Engineer: Which surface of the target does the binder cover? The target is a twin-arginine translocation signal domain-containing protein from Natronomonas, and the binder is a 67-residue minibinder.

Target sequence: MRRREFIVGSGTAATAALAGCLGDDVDHRAAFRDDVESRGVTLDALALDSGVVSVEYDSDSVGDDLGAVAVAFADRVGEGWTVEKLDSIAYADRTLTWYADAAWASAYVSGDIDASEYGRRINETLAPAVVVGDD

Starting binder: DPLSFSEETEFAIERNALRSAIREGKSKDEIRELLDRMMRVNARYEGRYRRDPRFREILEEVYRALA

A model of the two together, with the target as the first chain:
């Protein structure tokens, strides 16, 4: 039984046609936001451009929030989100940046690397937000 | 004493992996395996996760899911 069939005649057919089927047509960007926020991290910004997912959030516990965002990202990659990278800005006592390659997330969800190795790779990218300069 | 940044990150990933498994309806065996992994990491850190209230929180979530 498809509720969407009742809407077609009023110009909402595009909504029904654009609505994903269960499971296979998940709106990964929306699912990612919902997942991250369900884990206690409120996103100030979320963007997707050229395969790069960019997030910004306020953080009281950098490691704890990083873990939540990193796992949410890996879960979406494991569900078939075709993205290349997650870039993140965490507004803590000082502003920090970090990133995760989608290949790391893929290796993690497939079991090729474990949580320690996934976290280690991400932790190596952790840096203070810096003024780009030649100094 | 508080967890180091590396320990906190790994602990957070382990906890979030368990929550993902529960939300996704993974089998009880899969959830137990993830719990065992977290417990091995806790043992490697000489039980330091156990002192964090988030450890009890995740255990309660897991035990409810395994009931």

Analyst: It covers a mostly helical patch, where the target's nonpolar V62, A68, V71, A115 and L126 lie among charged D35, R39, D64 and D75. The binder's first helix supplies most of the contacts. None of these binders has been made or tested, so structures and binding effects alike are predictions. Each round is compared with the baseline, the best design up to that point.

Engineer: What does E8K/S20F do on the first helix?

Analyst: It underperforms badly in silico, with no reliable placement on the target. Binder E8 hydrogen-bonds to target S61, and binder S20 to target R39 and D75. Lysine might suit the target's nearby D64, but phenylalanine cannot replace serine's bonds and may crowd that polar site.

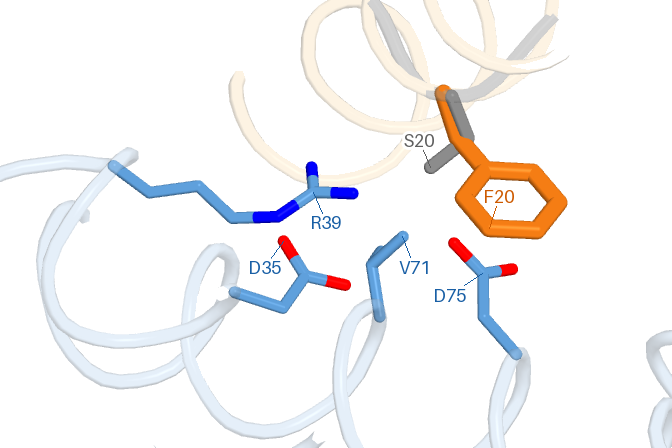
S20F is overlaid on the baseline pose, with the old side chain gray, the new one orange and target D35, R39, V71 and D75 blue. The close-ups each come from a single predicted structure, whose polar contacts are dashed; a bond that most other predictions lack is treated as absent in the text.

Engineer: And F11I/M38Y, on the first and second helices?

Analyst: Predicted affinity decreases sharply, and the binding arrangement becomes uncertain. Neither original residue keeps contact with the target, so the interface offers no explanation. The binder's own packing may be disturbed.

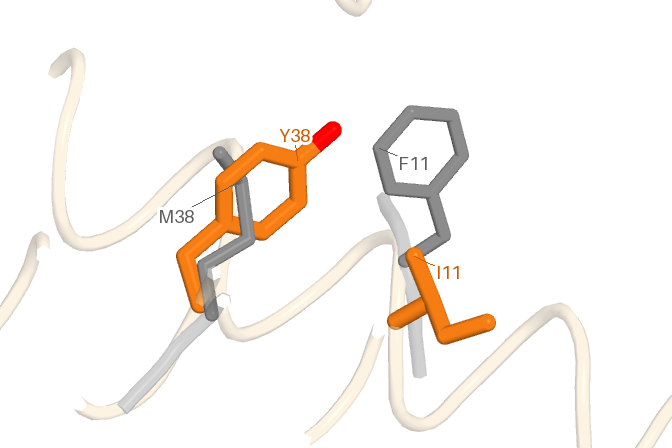
F11I/M38Y is overlaid on the baseline pose, with no target residue close enough to draw.

Engineer: What about N16L/A17W, midway along the first helix?

Analyst: That is predicted to be very damaging, leaving no dependable pose. Binder N16 hydrogen-bonds to target R39 and rests against A68 and V71, while binder A17 grazes target V71 and Y108. Leucine lacks the bonding amide, and tryptophan may need more room than the site offers.

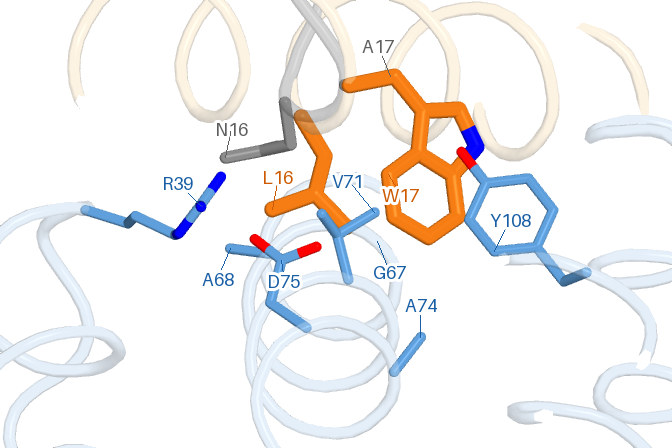
N16L/A17W is overlaid on the baseline pose near target R39, A68, V71 and Y108.

Engineer: How does F5M/T9S fare, near that helix's start?

Analyst: It is expected to hurt greatly, and no convincing complex emerges. Binder F5 lies against target V62, G63, N123 and L126, and binder T9 also meets N123. A flexible methionine and a smaller serine may fit that surface less snugly.

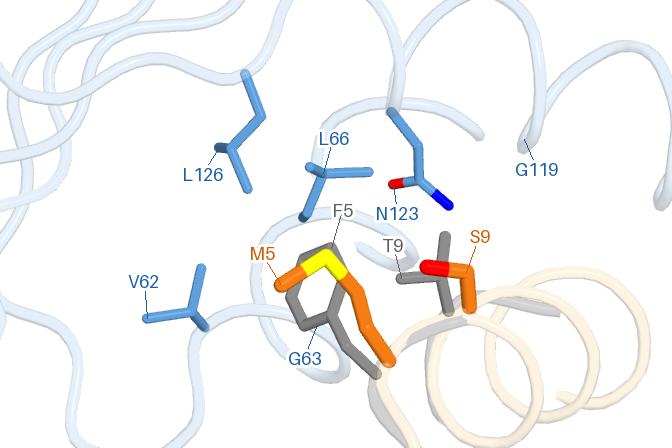
F5M/T9S is overlaid on the baseline pose beside target V62, G63, N123 and L126.

Engineer: Suppose the pair is F5M/E8F?

Analyst: This also underperforms by a wide margin in silico, without a settled pose. Phenylalanine cannot make binder E8's hydrogen bond to target S61. F5M is common to both rounds, which makes it suspect, but it never appears alone.

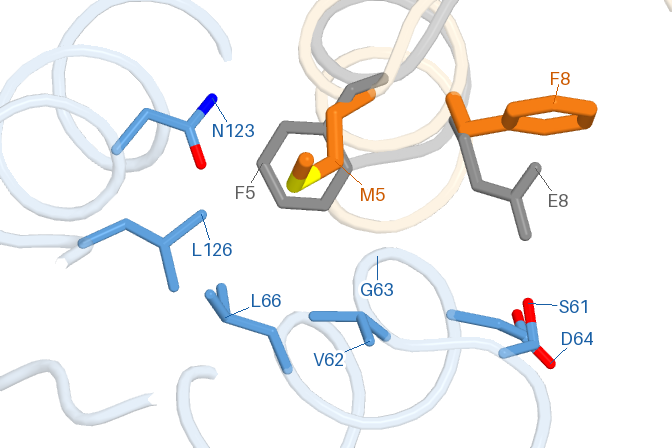
F5M/E8F is overlaid on the baseline pose beside target S61, V62, D64 and L126.

Engineer: What happens with F5I/D29A, on the first and second helices?

Analyst: Predicted affinity increases greatly, and this becomes the baseline. Binder I5 touches only target V62 and L126, but binder E8 gains a hydrogen bond to the target's G63 backbone, binder R54 gains one to target S61, and binder I13 reaches target G67. The compact isoleucine may let the helix settle better. Binder position 29 stays off the interface, although alanine could contribute by stabilizing its helix.

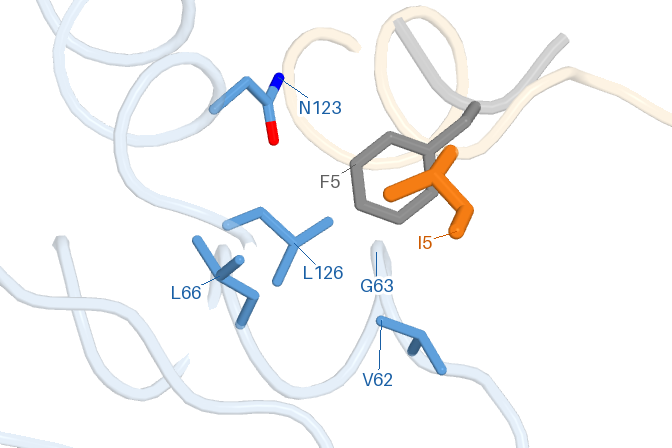
F5I is shown with target V62, G63, L66, N123 and L126.

Engineer: How about I13F/R19L, both on the first helix?

Analyst: The pair is predicted to be highly damaging, and the binder's placement is unclear. Binder I13 nestles against target G67, V71, A115 and Y118, where a rigid ring may not fit. Binder R19 only brushes target R39, so it has less contact to lose.

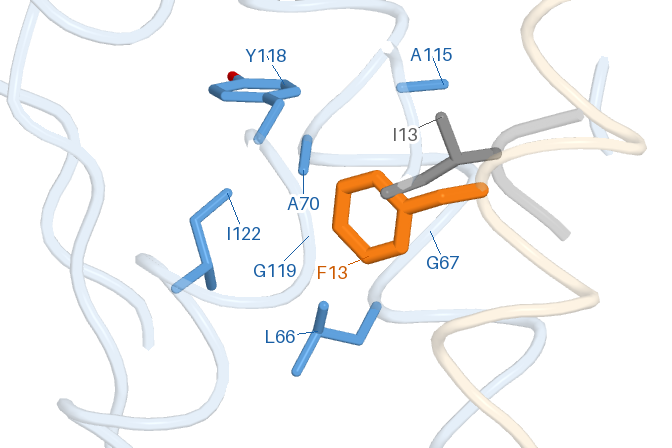
I13F is shown with target G67, A115, Y118 and G119.

Engineer: What does F11I/D52S do, with the second mutation in a loop?

Analyst: It outperforms the baseline in silico, and both mutations carry forward. Neither position has a steady target contact before or after. Elsewhere, binder R23 gains hydrogen bonds to target S38, while the recently gained contacts with target G67 and S61 go and binder E8 comes near like-charged target D64. Those mixed shifts don't clearly explain the gain. F11I's presence here suggests M38Y is the liability in the earlier pairing.

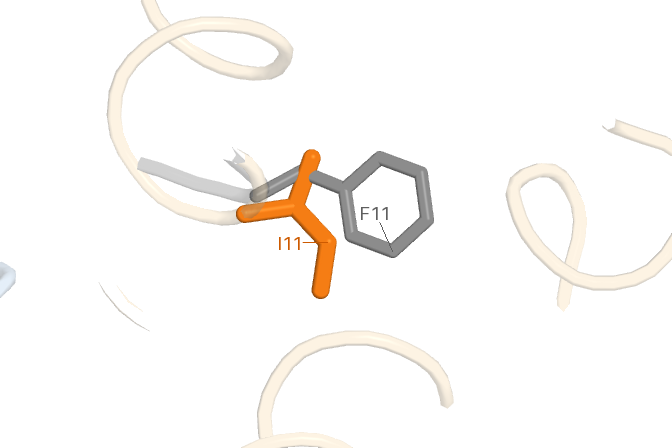
F11I is shown with no target residue near enough to draw.

Engineer: And E8Q/E10R, early in the first helix?

Analyst: Predicted affinity decreases steeply. Binder Q8 keeps the bond to the target's G63 backbone and removes a repulsion with D64, while binder R10 still bonds to target S116. However, binder I13 loses target Y108 and binder E14 loses target A115. The helix may shift, though these small changes hardly explain so large a drop.

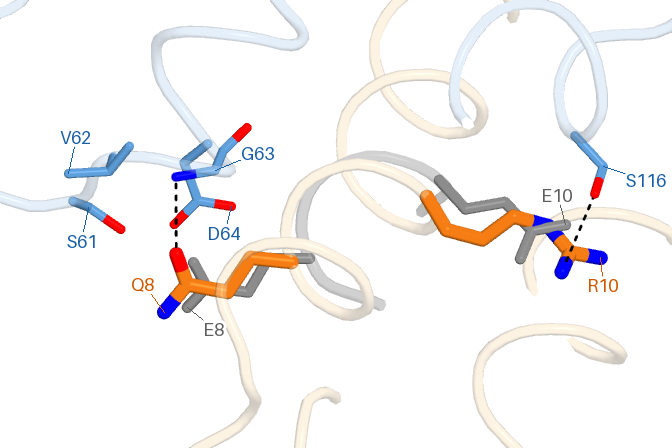
E8Q/E10R is shown with target S61, G63, D64 and S116.

Engineer: What comes of E10D/R23E, toward opposite ends of that helix?

Analyst: It is expected to hurt severely, with no trustworthy pose. Aspartate may be too short for binder E10's bond to target S116. Binder R23 hydrogen-bonds to target S38, and glutamate there might attract the target's R39 but be repelled by its D35.

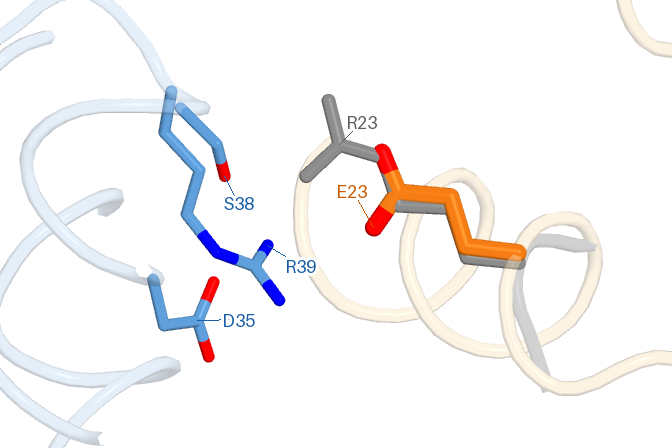
R23E is overlaid on the baseline pose near target D35, S38 and R39.

Engineer: Staying on that helix, how does T9I/S20W do?

Analyst: It underperforms heavily in silico, and its docking is uncertain. Both mutations remove a bonding hydroxyl: binder T9's reaches target N123, and binder S20's reaches target R39 and D75. As with S20F, an aromatic ring probably suits that charged pair poorly, though neither round isolates it.

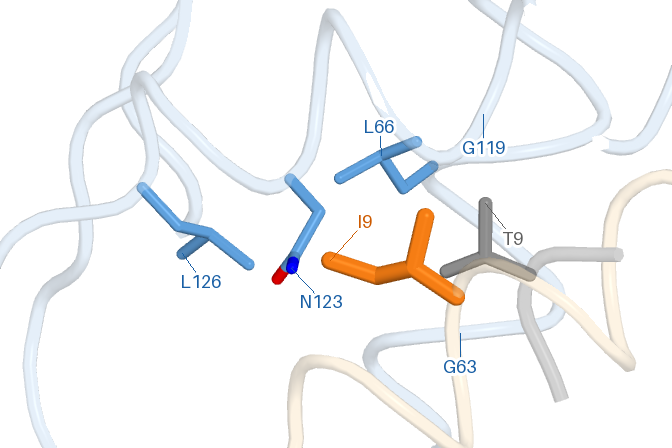
T9I is shown with target G63, L66, G119, N123 and L126.

Engineer: What about E10K/A12V, also on the first helix?

Analyst: Predicted affinity decreases a great deal, and no clear binding mode remains. Lysine reverses the charge facing target S116. Binder A12 sits against target D64, where a branched valine may be too bulky, besides being less favorable in a helix.

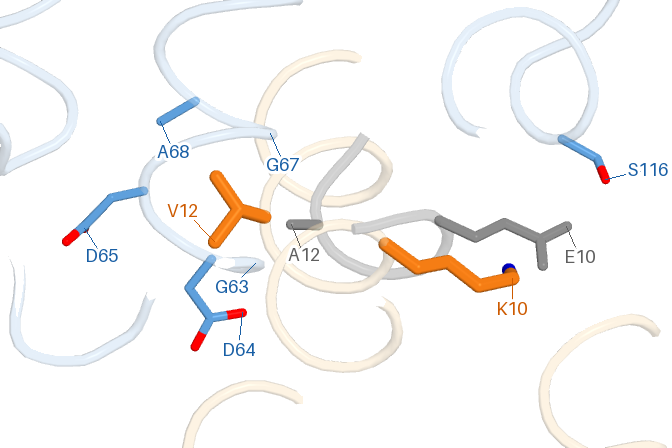
E10K/A12V is overlaid on the baseline pose near target G63, D64, G67 and S116.

Engineer: What does I5F/E30Y give, on the first and second helices?

Analyst: It is predicted to be strongly damaging. The restored phenylalanine adds contacts with target G63, L66 and N123, yet binder E8 and E10 lose their hydrogen bonds to target G63 and S116. Binder position 30 has no lasting target contact either way. Together with F5I/D29A, this suggests the ring gains contact at its neighbors' expense, although each comparison includes a second mutation.

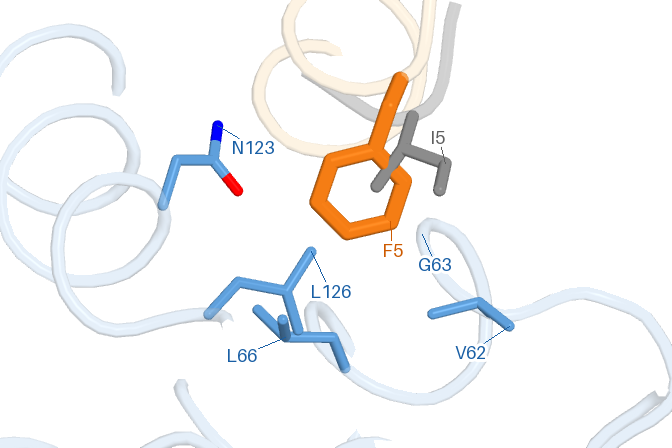
I5F is shown with target V62, G63, L66, N123 and L126.

Engineer: And I13M/N16L, in the middle of the first helix?

Analyst: That variant greatly underperforms in silico. Binder M13 trades target V71 and Y108 for G67 and G119. Binder L16 touches target G67 and V71 but gives up the hydrogen bonds to R39. The bonds from binder S20 to target D75 and binder R23 to the target's S38 backbone also disappear. New ones from binder E14 and Y49 to target S116 and D64 apparently cannot compensate.

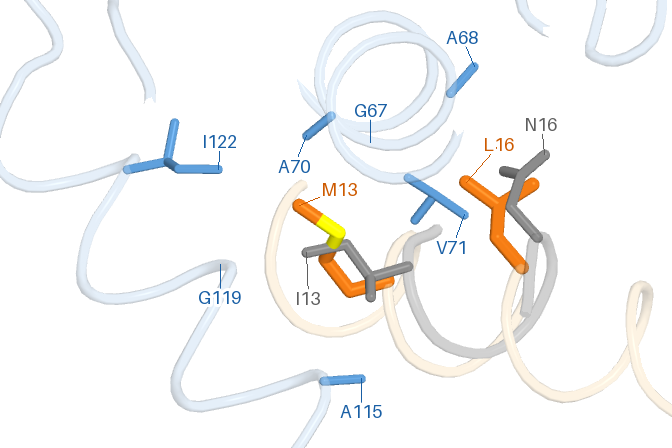
I13M/N16L is shown with target G67, A68, V71, A115 and G119.

Engineer: How does R19L/E33R fare, on the first and second helices?

Analyst: It is predicted to be advantageous and becomes the baseline. Binder position 19 still just skims target R39, and binder position 33 stays off the interface. Binder Y49 now touches and hydrogen-bonds to target D64, binder E8 bonds to that residue's backbone, and binder E10 loses its bond to target S116. Removing a positive charge near target R39 may help, but the credit can't be divided. The result also points to I13F as the likelier problem in I13F/R19L.

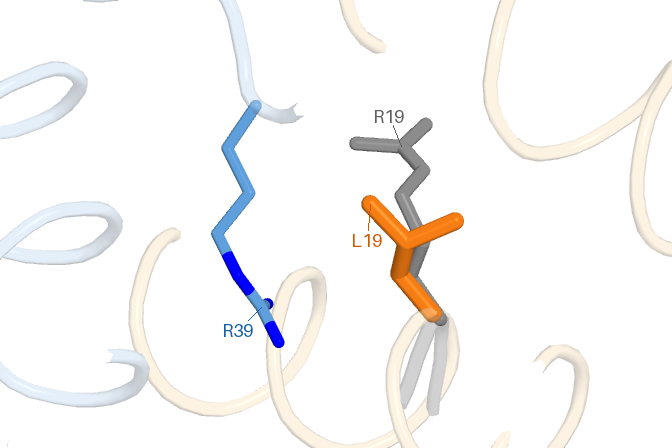
R19L is shown beside target R39.

Engineer: What about I13R/A17S, a helical turn apart?

Analyst: Those mutations are expected to hurt badly, with no credible pose. Binder I13 lies among target V71, Y108, A115 and Y118, and burying a charge there is probably costly. Serine at binder position 17 adds polarity at the edge of the same patch.

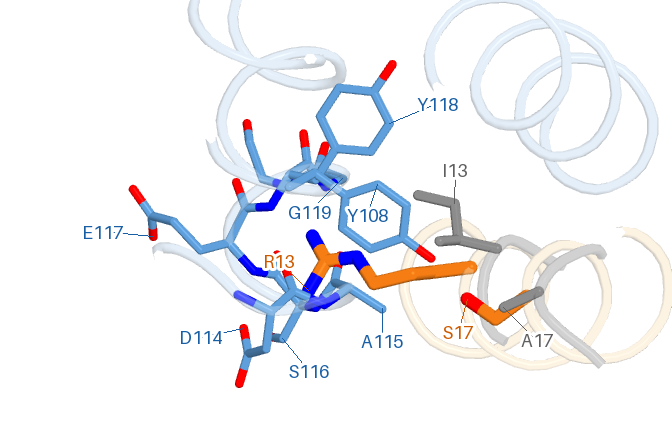
I13R/A17S is overlaid on the baseline pose near target Y108, A115, S116 and Y118.

Engineer: And S6A/R54F, on the first and third helices?

Analyst: Predicted affinity decreases, though less drastically. Binder position 6 hardly meets target N123 in either form. Binder F54 leans on target D64 in place of arginine's hydrogen bond to the target's G40 backbone, and binder Y49 loses its packing against D64. The two rings may compete for space.

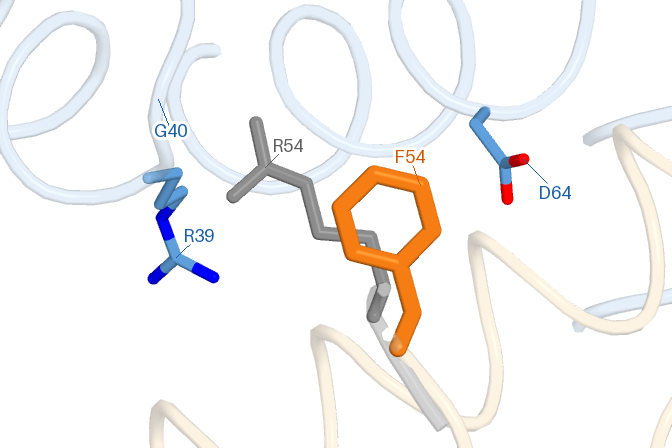
R54F is shown with target R39, G40 and D64.

Engineer: What does R15Y/I22Q do on the first helix?

Analyst: It is predicted to be severely damaging. Binder R15 forms a salt bridge with target D64, whereas tyrosine makes no consistent contact. That loss is the likeliest cause, although replacing binder I22, which lies off the interface, could also weaken the fold.

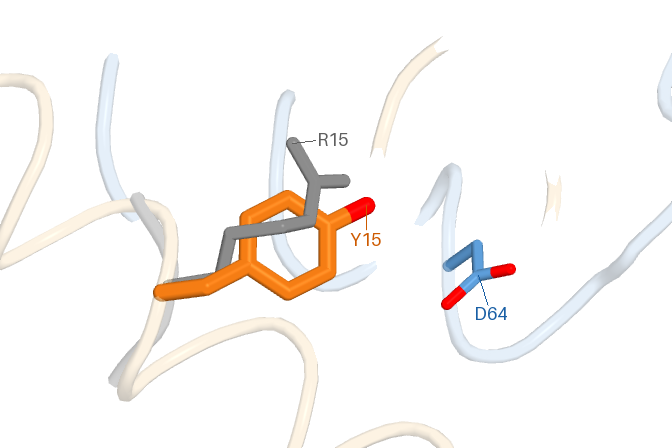
R15Y is shown beside target D64.

Engineer: How about S6D/E61F, on the binder's first and third helices?

Analyst: It underperforms by a large margin in silico. Binder D6 gains a hydrogen bond to target N123, but binder E8 and Y49 lose theirs to target D64. Binder position 61 has no steady target contact before or after. The new bond may draw the helix out of place, or the phenylalanine may act through the fold.

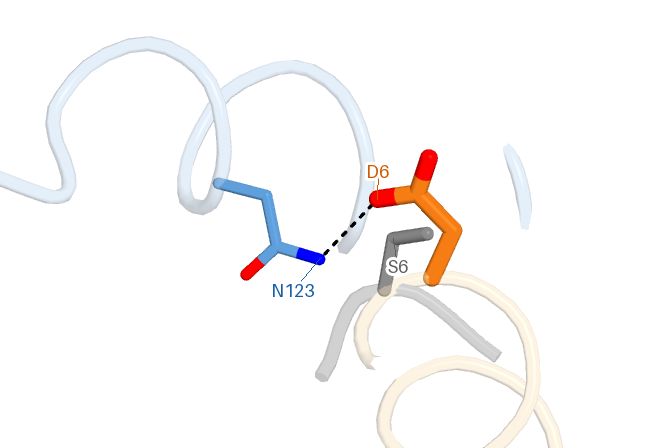
S6D is shown beside target N123.

Engineer: Which design comes out best overall?

Analyst: The one carrying F5I/F11I/R19L/D29A/E33R/D52S, which far outperforms the starting binder in silico and has a confidently predicted interface.

Its sequence: DPLSISEETEIAIERNALLSAIREGKSKAEIRRLLDRMMRVNARYEGRYRRSPRFREILEEVYRALA

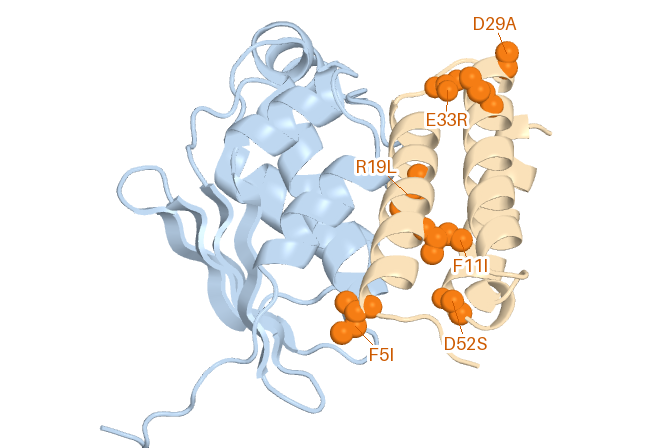
The whole final complex is shown with the target pale blue, the binder pale orange and the side chains that differ from the start as orange spheres.

Engineer: So what does this target want from a binder?

Analyst: The predictions favor a helix with modestly sized nonpolar anchors among well-placed polar groups. Isoleucine at binder position 5 covers target V62 and L126, and isoleucine at binder position 13 fits among target V71, Y108, A115 and Y118. Binder positions 12 and 17 stay small, as alanine.

The favored polar contacts are binder T9's hydroxyl to target N123, binder N16's amide to target R39, binder S20's hydroxyl to target R39 and D75, and binder R23 to target D35 and S38. Target D64 is a hub, with a salt bridge from binder R15, hydrogen bonds from binder Y49 and S52, and a bond to its backbone from binder E8. Glutamate remains at binder positions 8 and 10, since every variant replacing either fares far worse in silico.

The predictions disfavor variants with aromatic rings at binder positions 8, 15, 20 or 54, leucine at 16, an acid at 6 or 23, or phenylalanine, methionine or arginine at 13. Because the mutations come in pairs, these single-position preferences are inferences. Across the rounds, an added contact is not expected to help much if the binder's existing hydrogen bonds are lost along with it.